Fitting a minibinder to a ParB family protein

The surface this binder covers is a largely helical patch near the C-terminal end of a ParB family chromosome partitioning protein, bordered by loops and a short strand. The binder has 94 residues and meets the patch mainly with its first two helices. All structures and effects described here come from computation, with no experiment behind them.

The target sequence: MNDQVLDDQLPPTTVERELVRGNVKASMDAAGAKSSDLWNVPYEQIRLIPGWQPRINNEKWRMRVAYIGGLILANGYAPDKPVQGYVAREGGLDVLYLTEGHTRYHATGWAREHGAKIERIPMIVLPKGTTMVDLTVAQANAQEGTPLAPYELGILMKRMIGYQVSVSEIARRFGYSEQYVNDLLSLMGAPSRIRQMVIEDKVSAAVAVQFLKSHGDKAEERLLEGLKIADSMGQARVTRKVLSTGPKVPPRYVPNLYDAMTKVAPYLQGFLPGETAEIPGLEDEADLVTVKISKSALEAFRETHLQVTEAMEKRSRKQPTAGAENAGDVGAQGEQQSLA

The starting binder: SDDISDAEFLRIPVKGAVSFLRVLFQINASGAFNESNPEGRQRLKDYAKIAVRFLIENTKDSPELRQMFIDILREIIRNPDNARLLIEVFREVL

Predicted starting complex, target first:
């Protein structure tokens, strides 16, 4: 293939068509187009609503503000990237609040501090009848650079709940599944220590939600234990690898259950195919009682007792202390537990 | 790998506890350890307490395992004598 054939299949590196300016007003009138107002607002007239922006003030966000600020300093404010505002009546005065575009607003401030001569920025002022729900959805769906973090989305979802919007409607309007909405809402209701771990990136939102589901009221304790394990391994985060690297311990009360089943098992032997009929104490007629046990219950007990026995023996072999591998028998439970 | 969930690991001993309860309460339903053998009835209760305590502690975080616990309880309470013994067991475990 020569270079000309390849070049014909790709977008050109030059554009030879020239666009000559037409009559914008006449064209829009003929097309039936309608205009809307774009305001160039003095930077100092724009007020911030305390706590409105869901973005967490962290190093990542400050670096993005500085990066965009550098672009504004070099190029000026892009006229096709208006911020969004709302005029609210307060104390008999009209106040112009920023409702969306906080990163660009702050980046403009950064650029002005670094020498940019920017007096006004373009703003779309929201119409009469705009609701708090509409404003919250606009924040969630903004098409700006870096997407909101899961925790930041959770803040907005919690606000929507406060506006009495259903989970299904939040999911529809934000563009997420109902399950994801419920997951993030559960995170927003978590104890402050868990939420702080997510904000500080000590655990992902997904892992935190999983622990809340798996451990309920114990989730904080279990995550704090995981953080101690991570710290002891020199890791900054609680991960599944960190949690799975620690030694496995027997579930609570398994040795007690095993011991009790083992004490009863000899009195239930000899009644199923392939079992020995010699059962201690069964020939003592003075102490005999008659019981009724279904065949299926006997079979299930025998099978599960053998399975528990094998599981206890498997744990003994995995811990490198002496443990006998016996069919139907298990090594001393106290010896296995003492190795922990 | 050793990446087995708590629910997967617990399934074997939960089945053990369920099967143990089934046997214990079938013995109780037979009537062999009633008013004529109160020490035998107490021994059944002591073993049942061990199995029930195990199930309470080890099924609470798994819907599958919890359902196995619920199912054996439903089976047990169909017999009035078993229901009475089970109430005594729960009262002493909780």

Each candidate is made from, and compared with, the best design so far, called the parent sequence. Replacements are always in the binder, and residues numbered above 94 belong to the target.

What does L10->P do in the first helix, where the leucine rests against the target's P251? Predicted affinity hardly moves, and the parent sequence stays. The proline only grazes P251, which suggests that this contact contributes little.

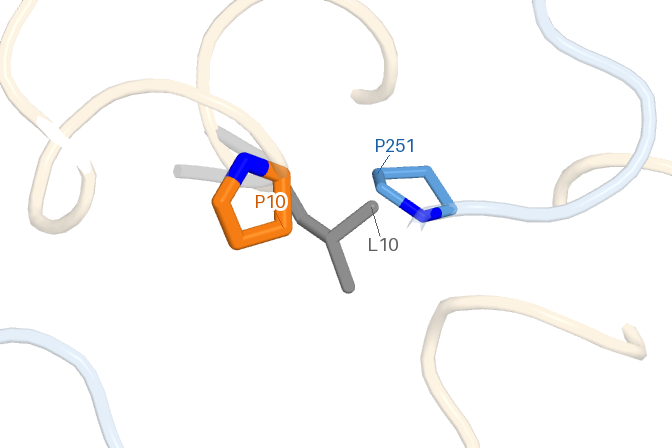
L10->P near the target's P251, with the old side chain gray, the new one orange and target residues blue. Here and below, any dashes link polar atoms that lie close in one sampled model; only those that persist from model to model count as bonds in the text.

How do S19->W and S30->Q fare together? S19 touches A300 and hydrogen-bonds to T304, while S30 lies against V291 and K292. The candidate is far less likely to bind, by the model, and is dropped. No reliable bound arrangement emerges. Tryptophan may be too large for the serine's space, but the two effects cannot be separated.

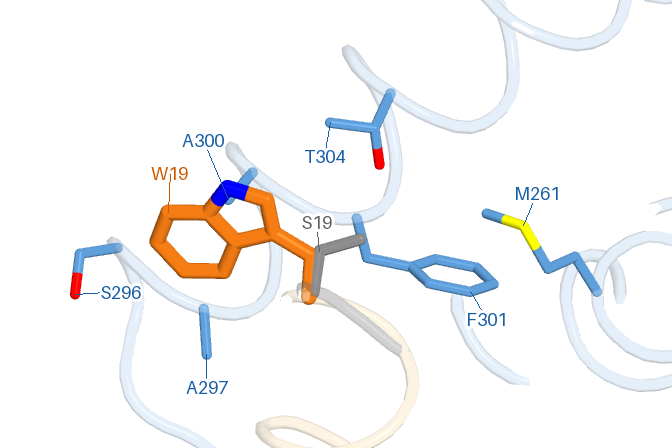
S19->W with the target's A297, A300, F301 and T304.

What about N58->D in the second helix, where the asparagine hydrogen-bonds to the backbone of R252? This is expected to enhance affinity, and it enters the parent sequence. The binder shifts, F9 leaves P251, and D58 touches Y253 and hydrogen-bonds to its backbone. A negative carboxylate plausibly suits the backbone NH groups of this positively charged loop.

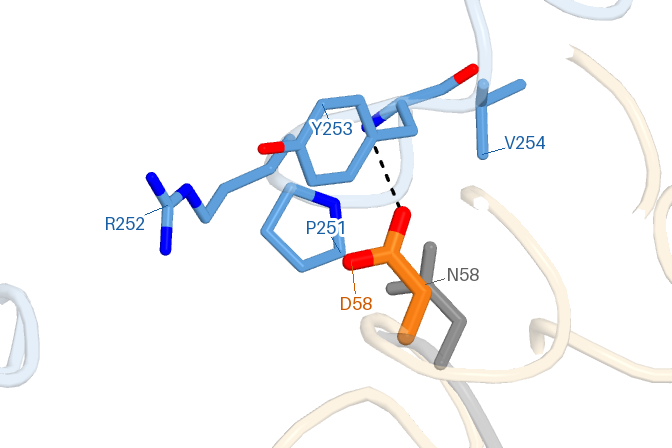
N58->D beside the target's P251, R252, Y253 and V254.

What follows from F54->I, replacing a ring that sits against Y253, V254 and L257? The model makes binding less likely, so F54 stays. Isoleucine keeps Y253 and L257 but misses V254, and the binder shifts, pulling A17 off L257. The smaller, branched side chain probably fills this hydrophobic site less well.

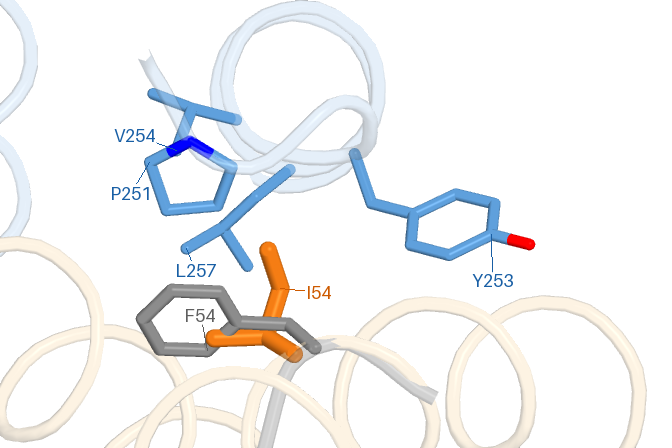
F54->I among the target's Y253, V254 and L257.

How does D58->F change things, given that the aspartate touches Y253 and bonds to its backbone? Affinity is expected to fall, and the aspartate remains. In a shifted arrangement, the ring contacts K248, V249, P250 and Y253, but it cannot make the hydrogen bond. Wider packing apparently does not repay that loss.

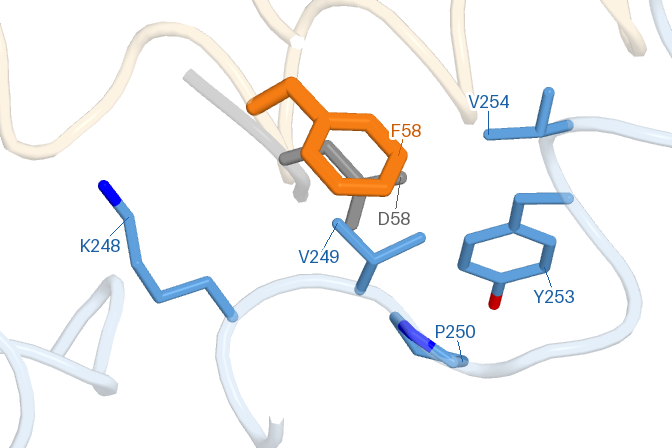
D58->F with the target's K248, V249, P250 and Y253.

What happens with E8->M and S19->L? E8 has no consistent target contact, while S19 touches A300 and F301 and hydrogen-bonds to T304. A large reduction in affinity is predicted, and neither is kept. Again the model finds no dependable way to seat the binder. Both candidates that enlarge S19 and remove its hydroxyl share this result, which points to that position, although each carries a second replacement.

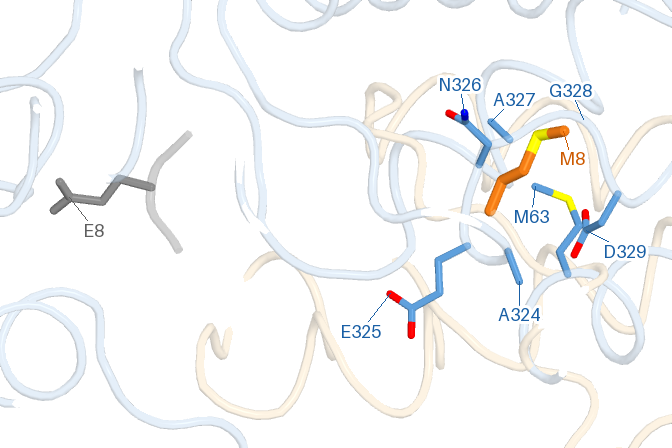
E8->M with the target's A324, E325, N326 and A327.

What is the effect of P13->V, where a proline in the first helix touches V254? By the model, this candidate is more likely to bind, and it becomes the parent sequence. Valine keeps V254, and as the binder shifts, I4 reaches A311, F9 reaches M312 and D3 forms a salt bridge with K318. Restoring the backbone NH that proline lacks may let the helix settle better.

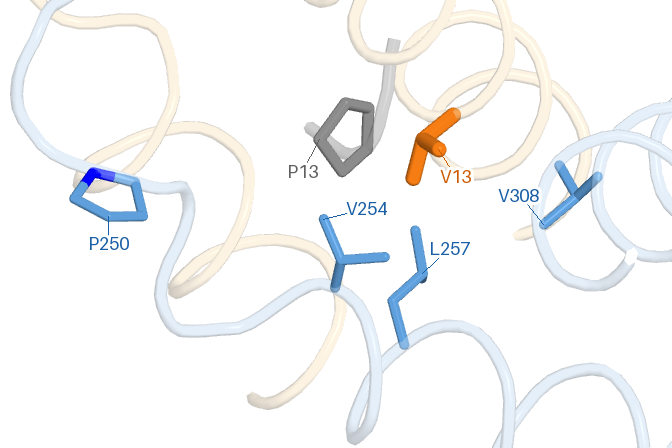
P13->V near the target's P250, V254, L257 and V308.

Where do F54->W and D58->F lead as a pair? F54 sits on Y253, V254 and L257, and D58 now touches P251 and hydrogen-bonds to the backbone of R252 and Y253. The pair is expected to reduce affinity and is set aside. Tryptophan keeps the old ring's partners and adds V249, but F58 touches only V249, and the D3 salt bridge goes. Since D58->F was unfavorable alone, it may explain the result without any harm from tryptophan.

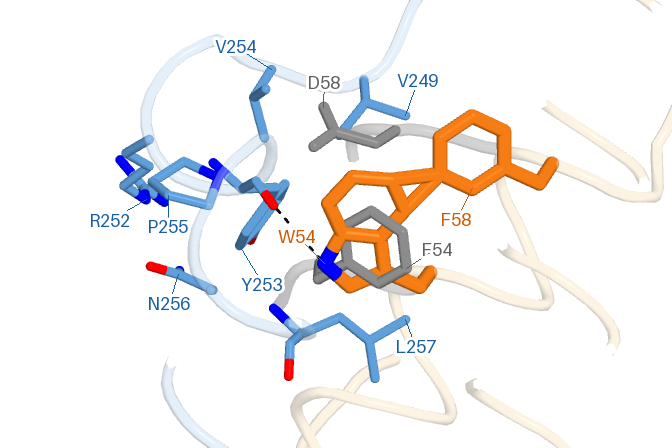
F54->W and D58->F with the target's V249, R252, Y253, V254 and L257.

How does the binder respond to F33->I, in a loop that leans on V289? It is about as likely to bind, by the model, and the parent sequence stands. Isoleucine makes no lasting target contact, so the ring's contribution at this edge seems small.

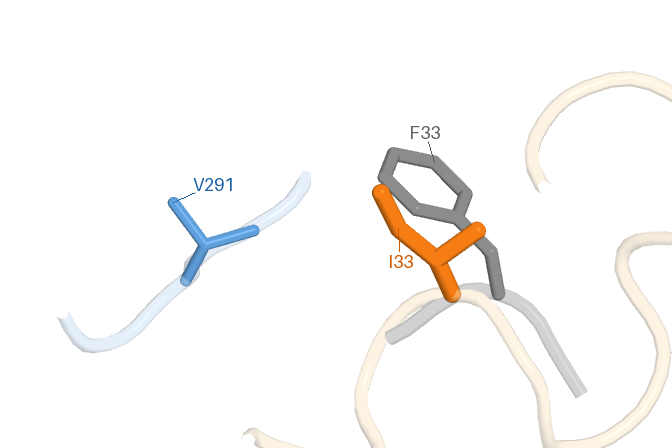
F33->I near the target's V291.

What comes of D6->E? The aspartate touches T245, forms a salt bridge with R315 and shares a backbone hydrogen bond with S244. Expected affinity is essentially unchanged, so D6 is retained. The longer glutamate keeps only the salt bridge, suggesting that the other contacts are dispensable.

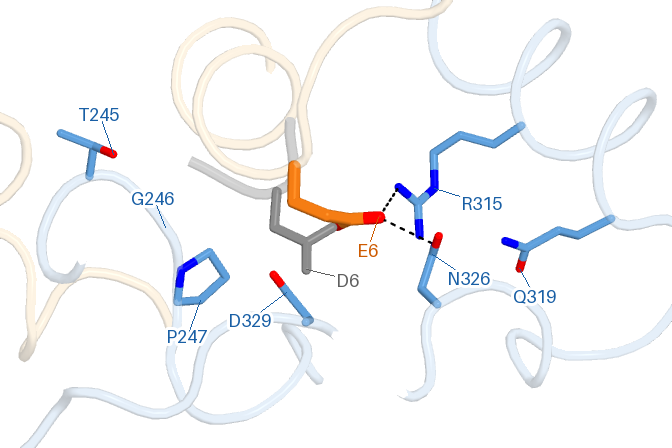
D6->E with the target's T245, G246, P247 and R315.

And D61->T, at a loop residue resting on P247? The model sees no real difference in the likelihood of binding, and the replacement is not kept. Threonine just brushes P247, a contact that seems to matter little.

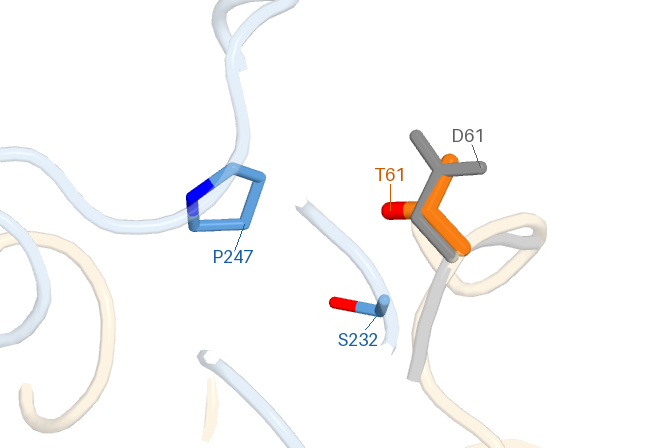
D61->T near the target's S232 and P247.

What does F20->L do to a ring nestled among A260, M261, V264 and F301? Predicted affinity holds level, and F20 stays. Leucine loses A260 but keeps the rest, while V13 gains L257, V23 gains L268 and Y47 gains K263. The pocket appears to accept either hydrophobic side chain, with neighbors perhaps making up the difference.

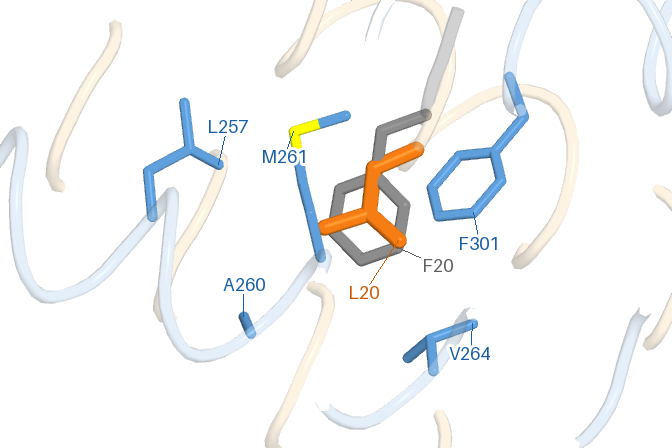
F20->L among the target's A260, M261, V264 and F301.

How about D6->Q, at the aspartate that engages S244, T245 and R315? This candidate is neither more nor less likely to bind, by the model, and the parent sequence is unchanged. Neutral glutamine only skims P247, P250, P251 and R315, so even the salt bridge seems optional.

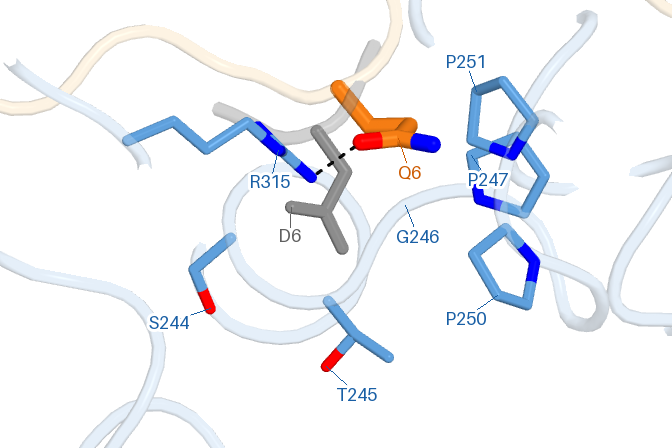
D6->Q with the target's P247, P250, P251 and R315.

What does D2->N bring, where the aspartate now scarcely reaches K314? No appreciable change in affinity is expected, and it is not carried forward. Asparagine finds no stable partner, and the binder shifts so that D58 touches R252. The charge at this tip probably counts for little here.

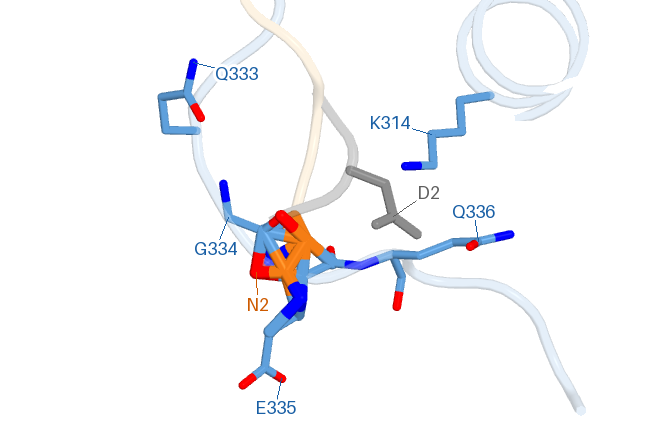
D2->N near the target's K314.

What results from A17->P with D61->Y? A17 touches L257 from the first helix, and D61 touches P247. Together they are expected to reduce affinity, and both are discarded. Proline keeps L257 and tyrosine adds K248, but D58 loses its backbone hydrogen bonds and D3 its salt bridge. Proline may distort the helix, or tyrosine may displace the target's loop; neither is tested alone.

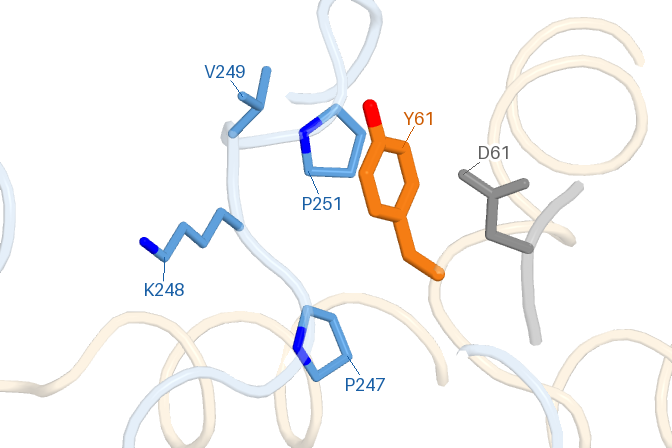
D61->Y beside the target's P247, K248, V249 and P251.

How do D3->Y and R11->Y play out? D3 forms a salt bridge with K318, and R11 lies close to the like-charged R222. Binding becomes more likely, by the model, and both join the parent sequence. The tyrosines make only glancing contacts, Y3 with L243, S244, K314 and G328, and Y11 with K228. Elsewhere, D2 pairs with R317, K15 hydrogen-bonds to Q307 and F33 reaches G281. Relief of charge repulsion is a plausible cause, but neither replacement can be credited separately.

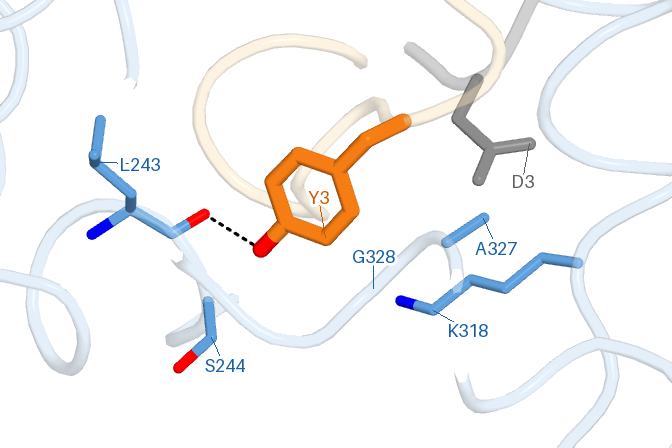
D3->Y with the target's L243, S244, K318 and G328.

What do I27->L and Y47->F do together? I27 lies against V291 and I293, and Y47 against A260 and V264. Lower affinity is predicted, so the parent sequence is kept. Both retain their partners, with L27 adding F271 and F47 adding L257 and M261. The binder shifts, however, taking F20 off A260, V23 off I293 and A32 off V289, even as F20 finds new neighbors. These mixed changes do not clearly explain the outcome.

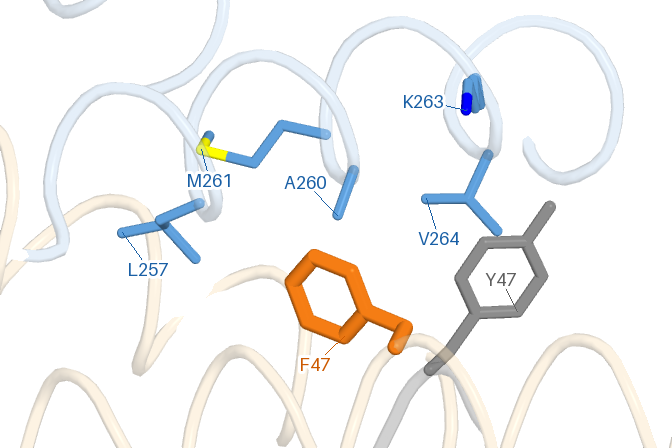
Y47->F among the target's L257, A260, M261 and V264.

The best design carries D3->Y, R11->Y, P13->V and N58->D. By the model, it is far more likely to bind than the starting binder, and its interface is predicted with confidence.

Its sequence: SDYISDAEFLYIVVKGAVSFLRVLFQINASGAFNESNPEGRQRLKDYAKIAVRFLIEDTKDSPELRQMFIDILREIIRNPDNARLLIEVFREVL

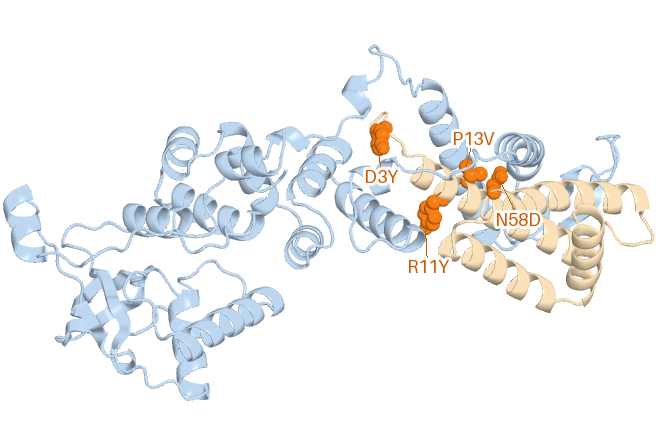
The final complex, with the target pale blue, the binder pale orange and side chains that differ from the start as orange spheres.

The predictions favor a binder that covers the target's hydrophobic stretch from V254 to V264 and the neighboring I293, F301 and V308. F9, I12, F20, V23, I27, Y47, I50 and F54 supply much of this cover. Position 54 does better with phenylalanine than isoleucine, position 20 accepts phenylalanine or leucine, and position 13 prefers valine to proline. The clearest polar preference is aspartate at 58, bonding to the backbone of R252 and Y253. A small hydroxyl side chain at 19, facing T304, also looks worth keeping, and tyrosines at 3 and 11 are favored as a pair. Positions 2, 6, 10, 33 and 61 tolerate the single replacements tried.

The predictions argue against phenylalanine at 58. On the less direct evidence of paired replacements, they also discourage bulk at 19, positive charge near the target's R222, proline at 17 with tyrosine at 61, and leucine at 27 with phenylalanine at 47.